# Binder design notes: a minibinder against an ArpU-family phage regulator

The target is a phage transcriptional regulator of the ArpU family, from Sporomusaceae.

Target sequence: MNREQIAKIAGEAGAKAALEAWDKKWQEQKKKQNTTRLWNTRMLLKHYTSLKEYCENAVYSRSAVDSSEKPVEILESLGECTKEEYIESIKSSTIRTITIMTHVEKMLKVYKLYCETSDKAEDERRYRVLHANYFDKLKIADICDAENIDRSTYYRDNRESSEMLSALIFGADGLSAMRQR

Starting minibinder, the first parent: QDERRRRRRERVKRIFSIFFSEARRIEELLRRAGDNDEARRRVERLERHLRRLFRRAADSLLEEEERQQ

Computed backbone of the complex, before any changes:
Amino acid sequence: MNREQIAKIAGEAGAKAALEAWDKKWQEQKKKQNTTRLWNTRMLLKHYTSLKEYCENAVYSRSAVDSSEKPVEILESLGECTKEEYIESIKSSTIRTITIMTHVEKMLKVYKLYCETSDKAEDERRYRVLHANYFDKLKIADICDAENIDRSTYYRDNRESSEMLSALIFGADGLSAMRQR
Amino acid sequence: QDERRRRRRERVKRIFSIFFSEARRIEELLRRAGDNDEARRRVERLERHLRRLFRRAADSLLEEEERQQ
């Protein structure tokens, strides 16, 4: 039964209450989905180098997996695995790992381009903070010194960059989560 | 040269703006579909199509960026 059918059946006052409850449930579901996606994104970033080395040692070429429309579906199927199970589940198949890492690598490049073309100077800083934290593996204090920011700004930049990258990785509804800034 | 960089920057921003707008429309269509299976499957096909278009646009932009390096 769709939203219009519910409204018809329940009458105007009851329909308004039903639609409000449905909207609240939708918002809660969306919030939970975004939390899980953010966790997945951070795990992929944390283990990026290891996963990339695994892919580079594999026999399969990237062209063998280019037609995959499934990286988001693979990531969504991993769900709420424990940290140990999450990475091991990805590595359970060389093709799965290549499919995911090809997608993640591309979305990182897209995020970099987005930040470089943004009118907001903080977007470029946020990319640099993400890179320093996950790829250069710098300590928080060193990142703060290098960017001339305090820890509060560091945590905000890390959160914002992770959220934006998560939106890019997880597809079209992830794009809608990219805020008007 | 400056005008070329400016036009590319505006083109990139327009591409992101279009895909953000279409993504918001897809999210709303999913909300309105509710538990109607046929409607949900149609919207999900549209979502997959938009994802493909975005990736192709992204590939084009990234290739262009690399050539200008």
């Amino acid at each position: 039964m769709n939203r219009e059918q519910i409204a018809k059946i329940a009458g105007e006052a009851g329909a308004k209450a039903a639609l409000e409850a449905w909207d609240k449930k939708w918002q809660e579901q969306k919030k939970k989905q975004n939390t899980t996606r953010l966790w997945n994104t951070r795990m992929l970033l944390k283990h990026y180098t290891s996963l990339k080395e695994y892919c580079e040692n594999a026999v399969y070429s990237r062209s063998a997996v280019d037609s995959s429309e499934k990286p988001v579906e693979i990531l969504e199927s991993l769900g709420e695995c424990t940290k140990e199970e999450y990475i091991e589940s990805i590595k359970s198949s060389t093709i799965r790992t290549i499919t995911i890492m090809t997608h993640v690598e591309k979305m990182l490049k897209v995020y970099k381009l987005y930040c470089e073309t943004s009118d907001k100077a903080e977007d470029e800083r946020r990319y640099r903070v993400l890179h320093a934290n996950y790829f250069d593996k710098l300590k928080i204090a060193d990142i703060c010194d290098a960017e001339n920011i305090d820890r509060s700004t560091y945590y905000r930049d890390n959160r914002e960059s992770s959220e934006m990258l998560s939106a890019l990785i997880f597809g079209a509804d992830g794009l809608s989560a990219m805020r008007q800034r | 040269q400056d005008e070329r960089r400016r036009r590319r920057r505006e083109r990139v921003k327009r591409i992101f703006s279009i895909f953000f707008s279409e993504a918001r429309r897809i999210e709303e269509l999913l909300r309105r579909a509710g538990d109607n299976d046929e409607a949900r499957r149609r919207v999900e096909r549209l979502e997959r199509h938009l994802r493909r278009l975005f990736r192709r646009a992204a590939d084009s932009l990234l290739e262009e960026e690399e050539r200008q390096q």

Nothing here is measured in a lab: the structures are computed, and each effect is called from how a structure prediction model scores the interface.

## Helix 1 and helix 2 along Lys106 to Thr117

The first variant combines V12E, F19Y and D59E. In the parent, the binder's Val12 sits against the target's Leu113 and Thr117, Phe19 only grazes Leu175, and Asp59 forms a salt bridge with Lys106. The variant scores far below the parent, which is kept. The model no longer places it with confidence, so its new contacts can't be read. A charged Glu12 beside greasy Leu113 is a plausible cause, but the three substitutions are not separated.

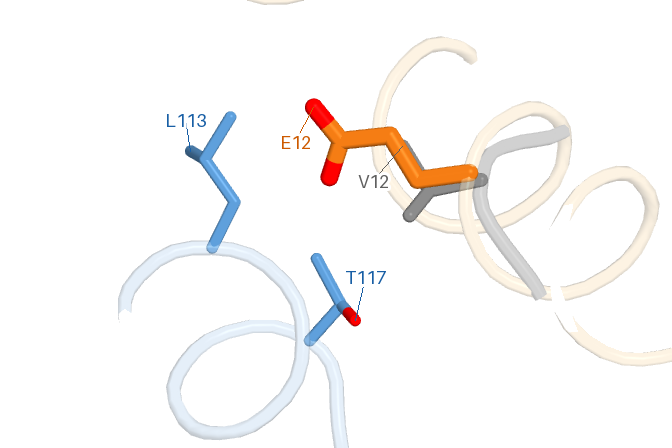
Close-up of V12E, with the old side chain in gray, the new one in orange, and the target's Leu113 and Thr117 in blue. These views use one predicted model apiece and draw its polar contacts as dashes; the description keeps to bonds found in a majority of the models.

The next variant carries V12A, E47A and R52D. Val12 touches Leu113 and Thr117, Glu47 lies near the like-charged Asp173, and Arg52 pairs with Glu69. The predicted effect is close to neutral, and the parent stays. Ala12 keeps Thr117 but loses Leu113, Ala47 only skims Asp173 and Leu175, and Asp52 has no lasting contact. The pose also shifts, moving Phe20 from Leu175 and Met178 to Met164. Easing the repulsion at Asp173 may offset the lost salt bridge.

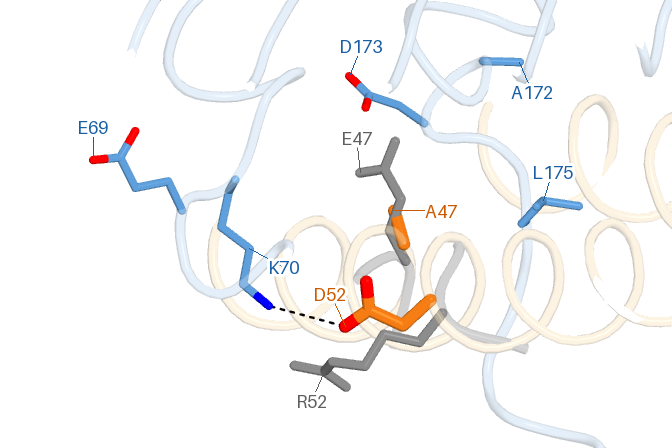
Close-up of E47A and R52D, with the target's Glu69, Lys70, Ala172, Asp173 and Leu175.

L62R is tested alone. Leu62, on helix 2, lies against the target's Lys109. By the model, this variant is far less likely to bind, and the parent is retained. No reliable pose comes back, so the new contacts are unknown. The likely problem is charge: Arg62 brings a positive group to a spot beside a positive lysine.

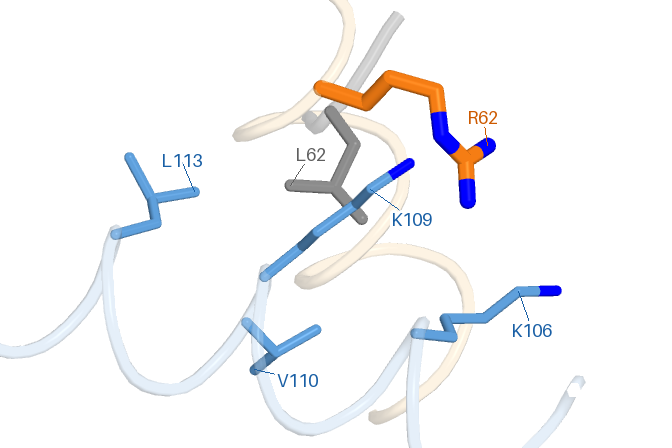
Close-up of L62R, laid onto the earlier design's pose, with the target's Lys106, Lys109, Val110 and Leu113.

## The Val110 and Tyr114 face, and its neighbors

F16W is also a single substitution. Phe16, on helix 1, rests on the target's Val110 and Tyr114. The variant is predicted to bind more weakly, so Phe16 remains. Trp16 actually keeps both contacts and adds Leu168, while Arg9 gains a hydrogen bond to the backbone of Glu116. The contact list therefore doesn't explain the drop; the larger ring may simply fit less well.

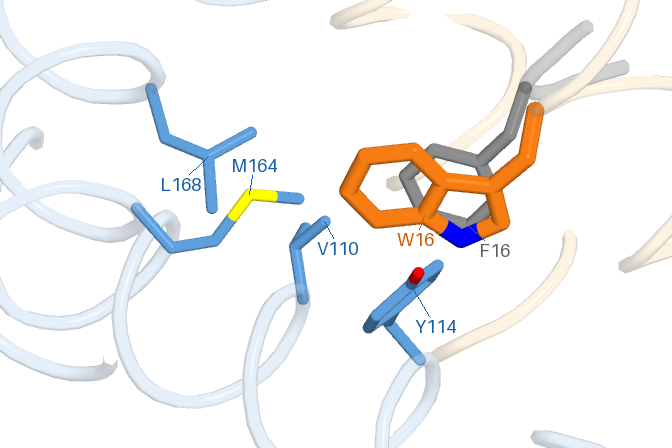
Close-up of F16W, with the target's Val110, Tyr114, Met164 and Leu168.

E28L changes a helix 1 residue that has no steady contact with the target. The variant scores level with the parent, which is not replaced. Leu28 makes no steady contact either, though nearby Ala23 lets go of Leu175. A position that doesn't engage the target probably has little direct say in the interface.

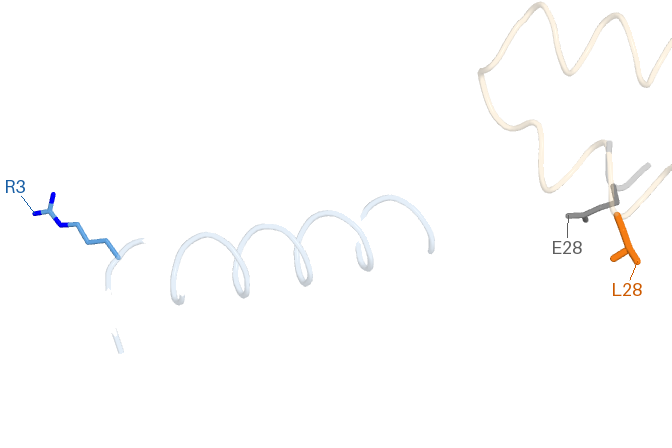
Close-up of E28L, with the target's Arg3.

L61Q and L62M come together on helix 2, where Leu61 sits against the target's Leu113 and Leu62 against Lys109. The pair is predicted to weaken binding severely, and the parent holds. Once more there is no trustworthy pose to read. Polar Gln61 is a poor match for Leu113, whereas Met62 is still hydrophobic, but the test can't divide the blame.

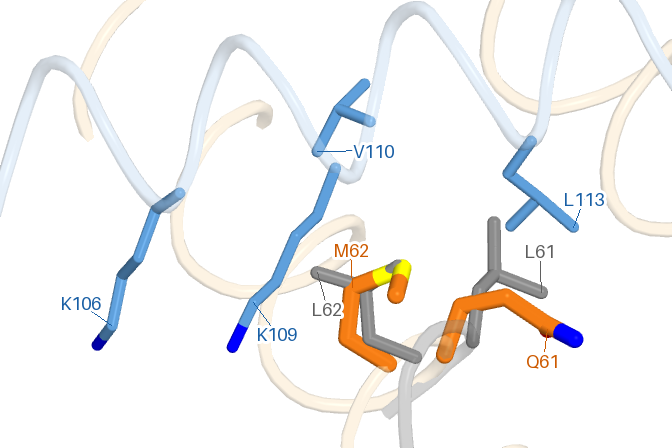
Close-up of L61Q and L62M, with the target's Lys106, Lys109, Val110 and Leu113.

## The Gly171 to Asp173 loop and the Val110 side

R51N replaces a helix 2 arginine that lies against the target's Gly171. This variant scores above the parent and becomes the new parent. The side chain of Asn51 hydrogen-bonds to the backbone of Ala172. Around it, Glu47 gains contact with Asp173 and a hydrogen bond to its backbone, Phe20 reaches Met164, and Arg55 no longer crowds the like-charged Lys106. A short polar side chain seems to suit this loop, whose backbone offers hydrogen-bonding groups.

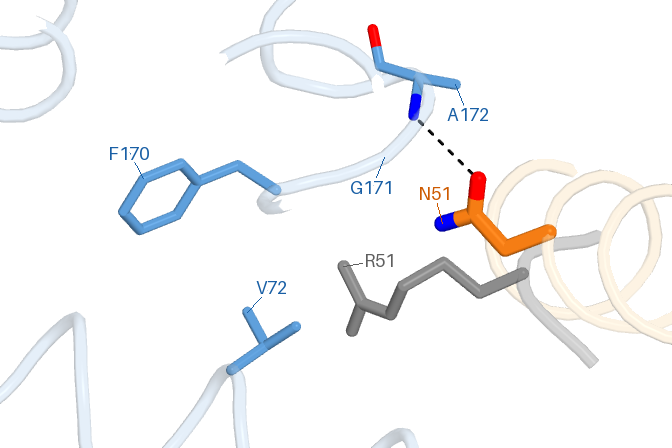
Close-up of R51N, with the target's Val72, Phe170, Gly171 and Ala172.

L62V returns to helix 2. In the current parent, Leu62 touches both Lys109 and Val110. The model sees almost no difference, and Leu62 is kept. Val62 holds on to Lys109 but gives up Val110, and Glu27 loses its hydrogen bond to Ser176. Valine is smaller but still hydrophobic, which may be why the change is tolerated.

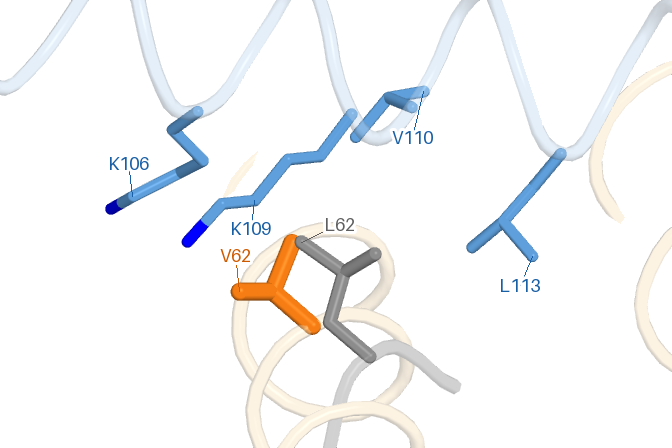
Close-up of L62V, with the target's Lys106, Lys109, Val110 and Leu113.

The following variant joins K13G, R24K and F54I. Lys13 has a salt bridge with the target's Asp119, Arg24 lies along Arg179, and Phe54 fills in against Val110 and Leu168. The combination is less likely to bind, by the model, and is dropped. Gly13 touches nothing steadily, Lys24 only meets the edge of Ser176, and Ile54 grazes Leu175. Arg8 gains a salt bridge with Glu116, but Phe19 loses Ala172, Phe20 loses Tyr114, and Glu47 loses its hydrogen bond to the Asp173 backbone. Lost charge pairing and lost aromatic contact could both contribute.

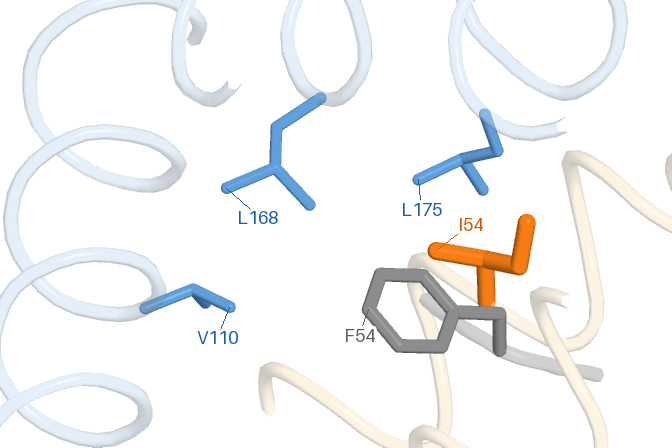
Close-up of F54I, with the target's Val110, Leu168 and Leu175.

## From Trp22 and Asp23 across to Lys106

A23L, R31I and R55L are made together. Ala23 contacts the target's Ala172 and Leu175; Arg31 covers Trp22 and Trp26 and pairs with Asp23; Arg55 lightly meets Val72, His103 and Ile169. The predicted effect is negative, and the parent is unchanged. Leu23 keeps both of its contacts, but Ile31 retains only a hydrogen bond from its own backbone to Trp22, and Leu55 just reaches Met107. Phe19 also leaves Ala172. Losing the charge pair with Asp23 is a likely cost, though not an isolated one.

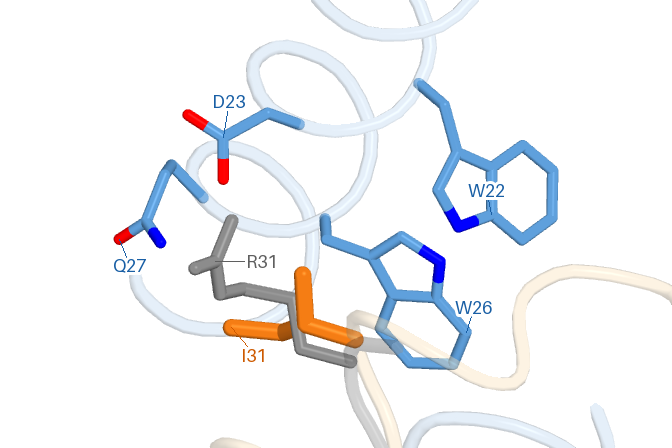
Close-up of R31I, with the target's Trp22, Asp23, Trp26 and Gln27.

Another triple holds L30A, L50E and D59S. Leu30 sits on the target's Trp26, Leu50 grazes Ala172, and Asp59 pairs with Lys106. The score hardly moves, so the parent carries on. Ala30 still meets Trp26, Glu50 has no steady partner, and Ser59 only brushes Lys106. Meanwhile Glu27 comes up against Trp26, and Arg55 settles on His103 and hydrogen-bonds to the backbone of Ile169. These gains may make up for the missing salt bridge.

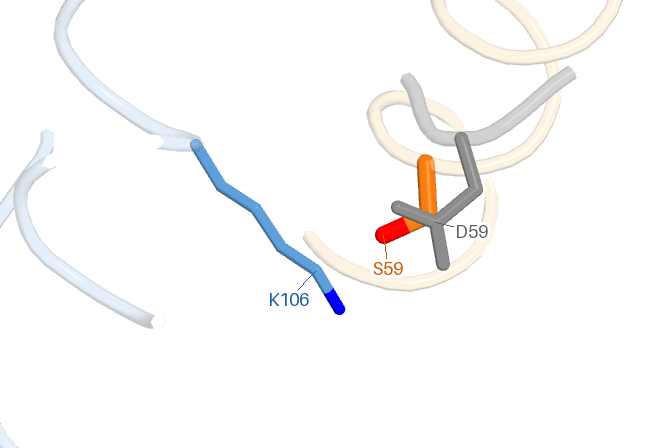
Close-up of D59S, with the target's Lys106.

## Helix 1, the binder's loop and the Leu168 groove

Here A23L reappears, now with N36D and A58F. Ala23 contacts Ala172 and Leu175, Asn36 in the binder's loop has no steady contact, and Ala58 just meets Val110. The variant is predicted to bind more tightly, and it takes over as the parent. Leu23 now lies against Gly171 and Ala172, Asp36 contacts and hydrogen-bonds to Asn2, and Phe58 covers Val110 and Leu168. The pose shifts: Phe19 trades Ala172 for Leu168, Ile26 meets Leu175, Glu27 swaps its bond to Ser176 for a salt bridge with Lys30, and Arg31 moves off Trp22. The added hydrophobic surface of Phe58 probably helps, but no single substitution is isolated.

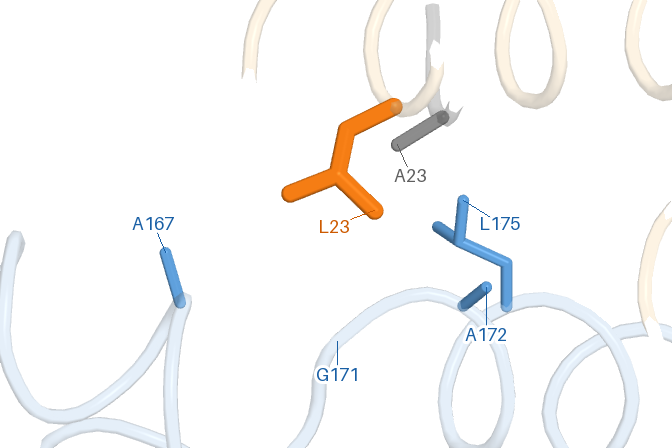
Close-up of A23L, with the target's Ala167, Gly171, Ala172 and Leu175.

I18S, E27D and R32E follow. Ile18 has no steady contact, Glu27 contacts and pairs with the target's Lys30, and Arg32 shares a backbone-to-backbone hydrogen bond with Arg3. The outcome is about even, and the parent stands. Ser18 remains without a partner, Asp27 keeps the salt bridge and leans on Trp26, and Glu32 loses its steady contact. Glu47 also drops a hydrogen bond to Ser176. Asp27 preserves the negative charge facing Lys30, which may limit the damage.

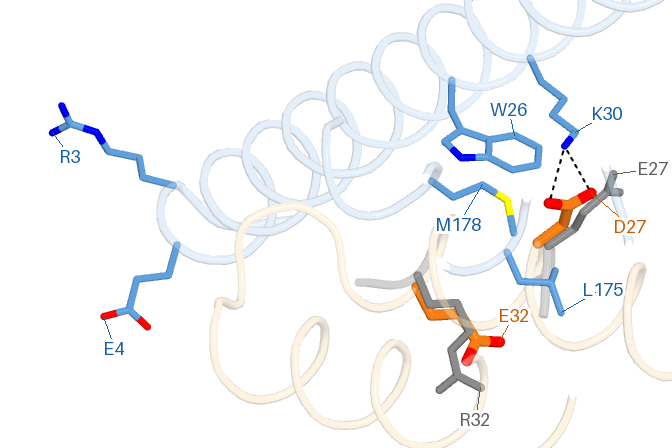
Close-up of E27D and R32E, with the target's Arg3, Glu4, Trp26, Lys30, Leu175 and Met178.

R31N and D59N are paired next. Arg31 contacts Trp26 and the like-charged Arg3, bonds to Trp22 through its backbone, and has a salt bridge with Asp23; Asp59 has one with Lys106. The double variant scores below the parent and goes no further. Asn31 hydrogen-bonds to Trp22 and still meets Trp26, and Asn59 hydrogen-bonds to Lys106. Both substitutions give up a salt bridge for a neutral side chain, the likeliest reason for the drop.

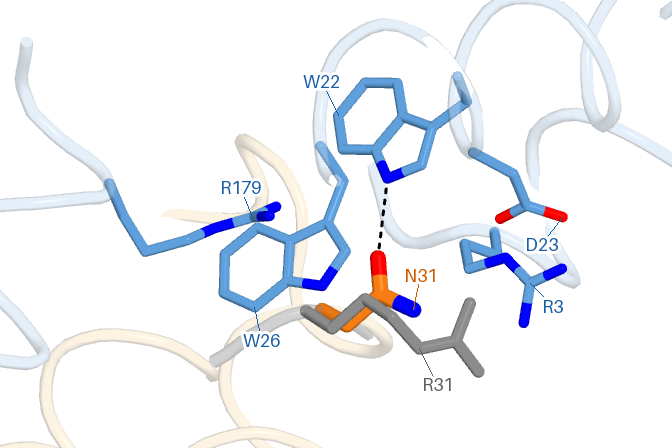
Close-up of R31N, with the target's Arg3, Trp22, Asp23, Trp26 and Arg179.

## The Asp119 end, Lys106 and Ser176

K13Q stands alone. Lys13 forms a salt bridge with the target's Asp119. The prediction barely changes, and Lys13 stays. Gln13 hydrogen-bonds to Thr117 and to the backbone of Tyr114, and touches Tyr114, Thr117 and Ser118. Glu65 picks up Leu113, while Arg9 loses its hydrogen bond to the Thr117 backbone. The new polar contacts may pay for the lost charge pair.

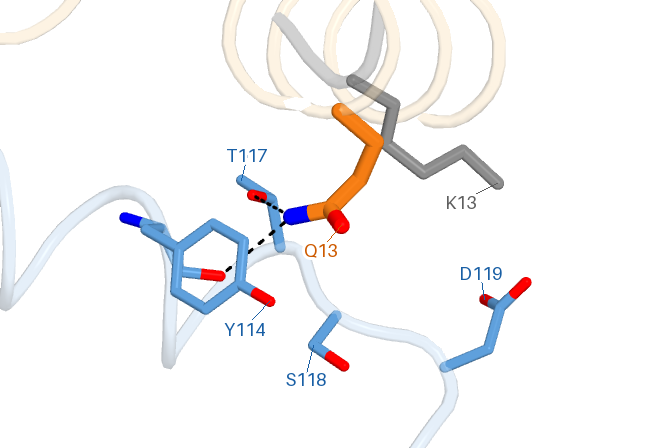
Close-up of K13Q, with the target's Tyr114, Thr117, Ser118 and Asp119.

V43I and R55Q are both on helix 2. Val43 has no steady contact with the target, and Arg55 only grazes Asp173. Together they are predicted to strengthen binding, and the variant becomes the parent. Ile43 still touches nothing steadily, while Gln55 hydrogen-bonds to Lys106. Asp36 loses its hydrogen bond to Asn2, and Asn51 loses one to Asp173. A neutral polar side chain suits positive Lys106 better than arginine would, though V43I may also contribute.

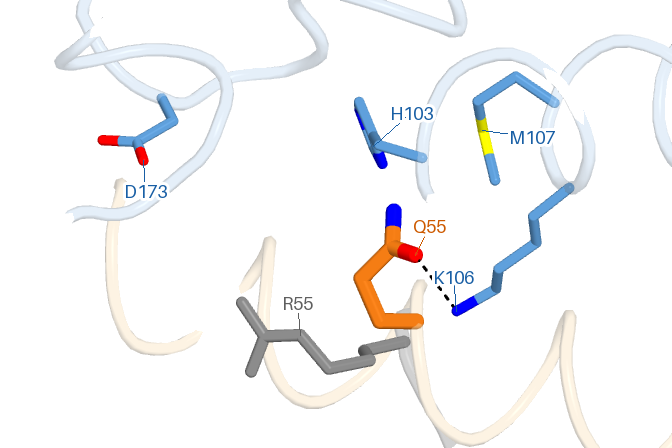
Close-up of R55Q, with the target's His103, Lys106, Met107 and Asp173.

R32E returns, this time with E47A. Arg32 has its backbone-to-backbone hydrogen bond with Arg3; Glu47 touches Ala172, bonds to Ser176 and its backbone, and lies near like-charged Asp173. The variant is roughly level with the parent, which is kept. Glu32 holds the backbone bond and rests on Arg3. Ala47 keeps only Ala172, and Asn51 regains a hydrogen bond to Asp173. Relief from the repulsion at Asp173 may balance the bonds lost at Ser176.

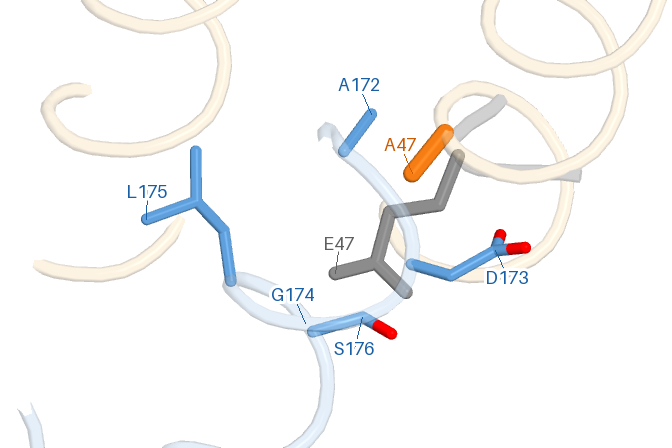
Close-up of E47A, with the target's Ala172, Asp173, Gly174, Leu175 and Ser176.

## The whole interface

The best design overall is the parent from V43I and R55Q, which also carries R51N, A23L, N36D and A58F. It scores far above the starting design, and its modelled interface is confident.

Final design: QDERRRRRRERVKRIFSIFFSELRRIEELLRRAGDDDEARRRIERLERHLNRLFQRAFDSLLEEEERQQ

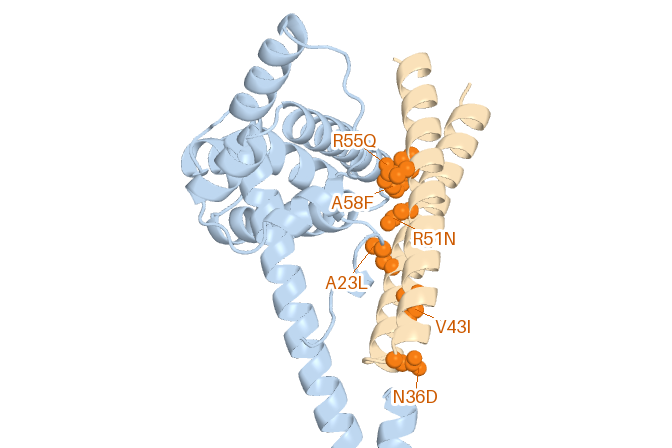
The whole final complex, with the target in pale blue, the binder in pale orange, and the side chains that differ from the start as orange spheres.

## What this target wants from a binder

The predictions favor a hydrophobic core facing Val110, Leu113 and Leu168. Position 62 should stay hydrophobic: leucine and valine score alike, and arginine alone is very costly. Position 16 prefers phenylalanine to tryptophan. Phe58 appears only in a favorable combination, and Leu61, Phe54 and Val12 look worth keeping hydrophobic, though their losses came in groups.

Around that core, charge and polarity matter. Asn51 is the clearest gain, bonding to the loop backbone at Ala172. Arg31 opposite Asp23 seems valuable, since both variants that replace it score lower, each with other substitutions present. Near Lys106, Gln55 comes with a gain; Asp59 pairs well there, but serine is tolerated in one combination. Position 13 accepts lysine or glutamine.

Positions 28, 32 and 47 look permissive in the changes tried. What the predictions advise against most is positive charge beside Lys109 and, more tentatively, negative charge beside Leu113.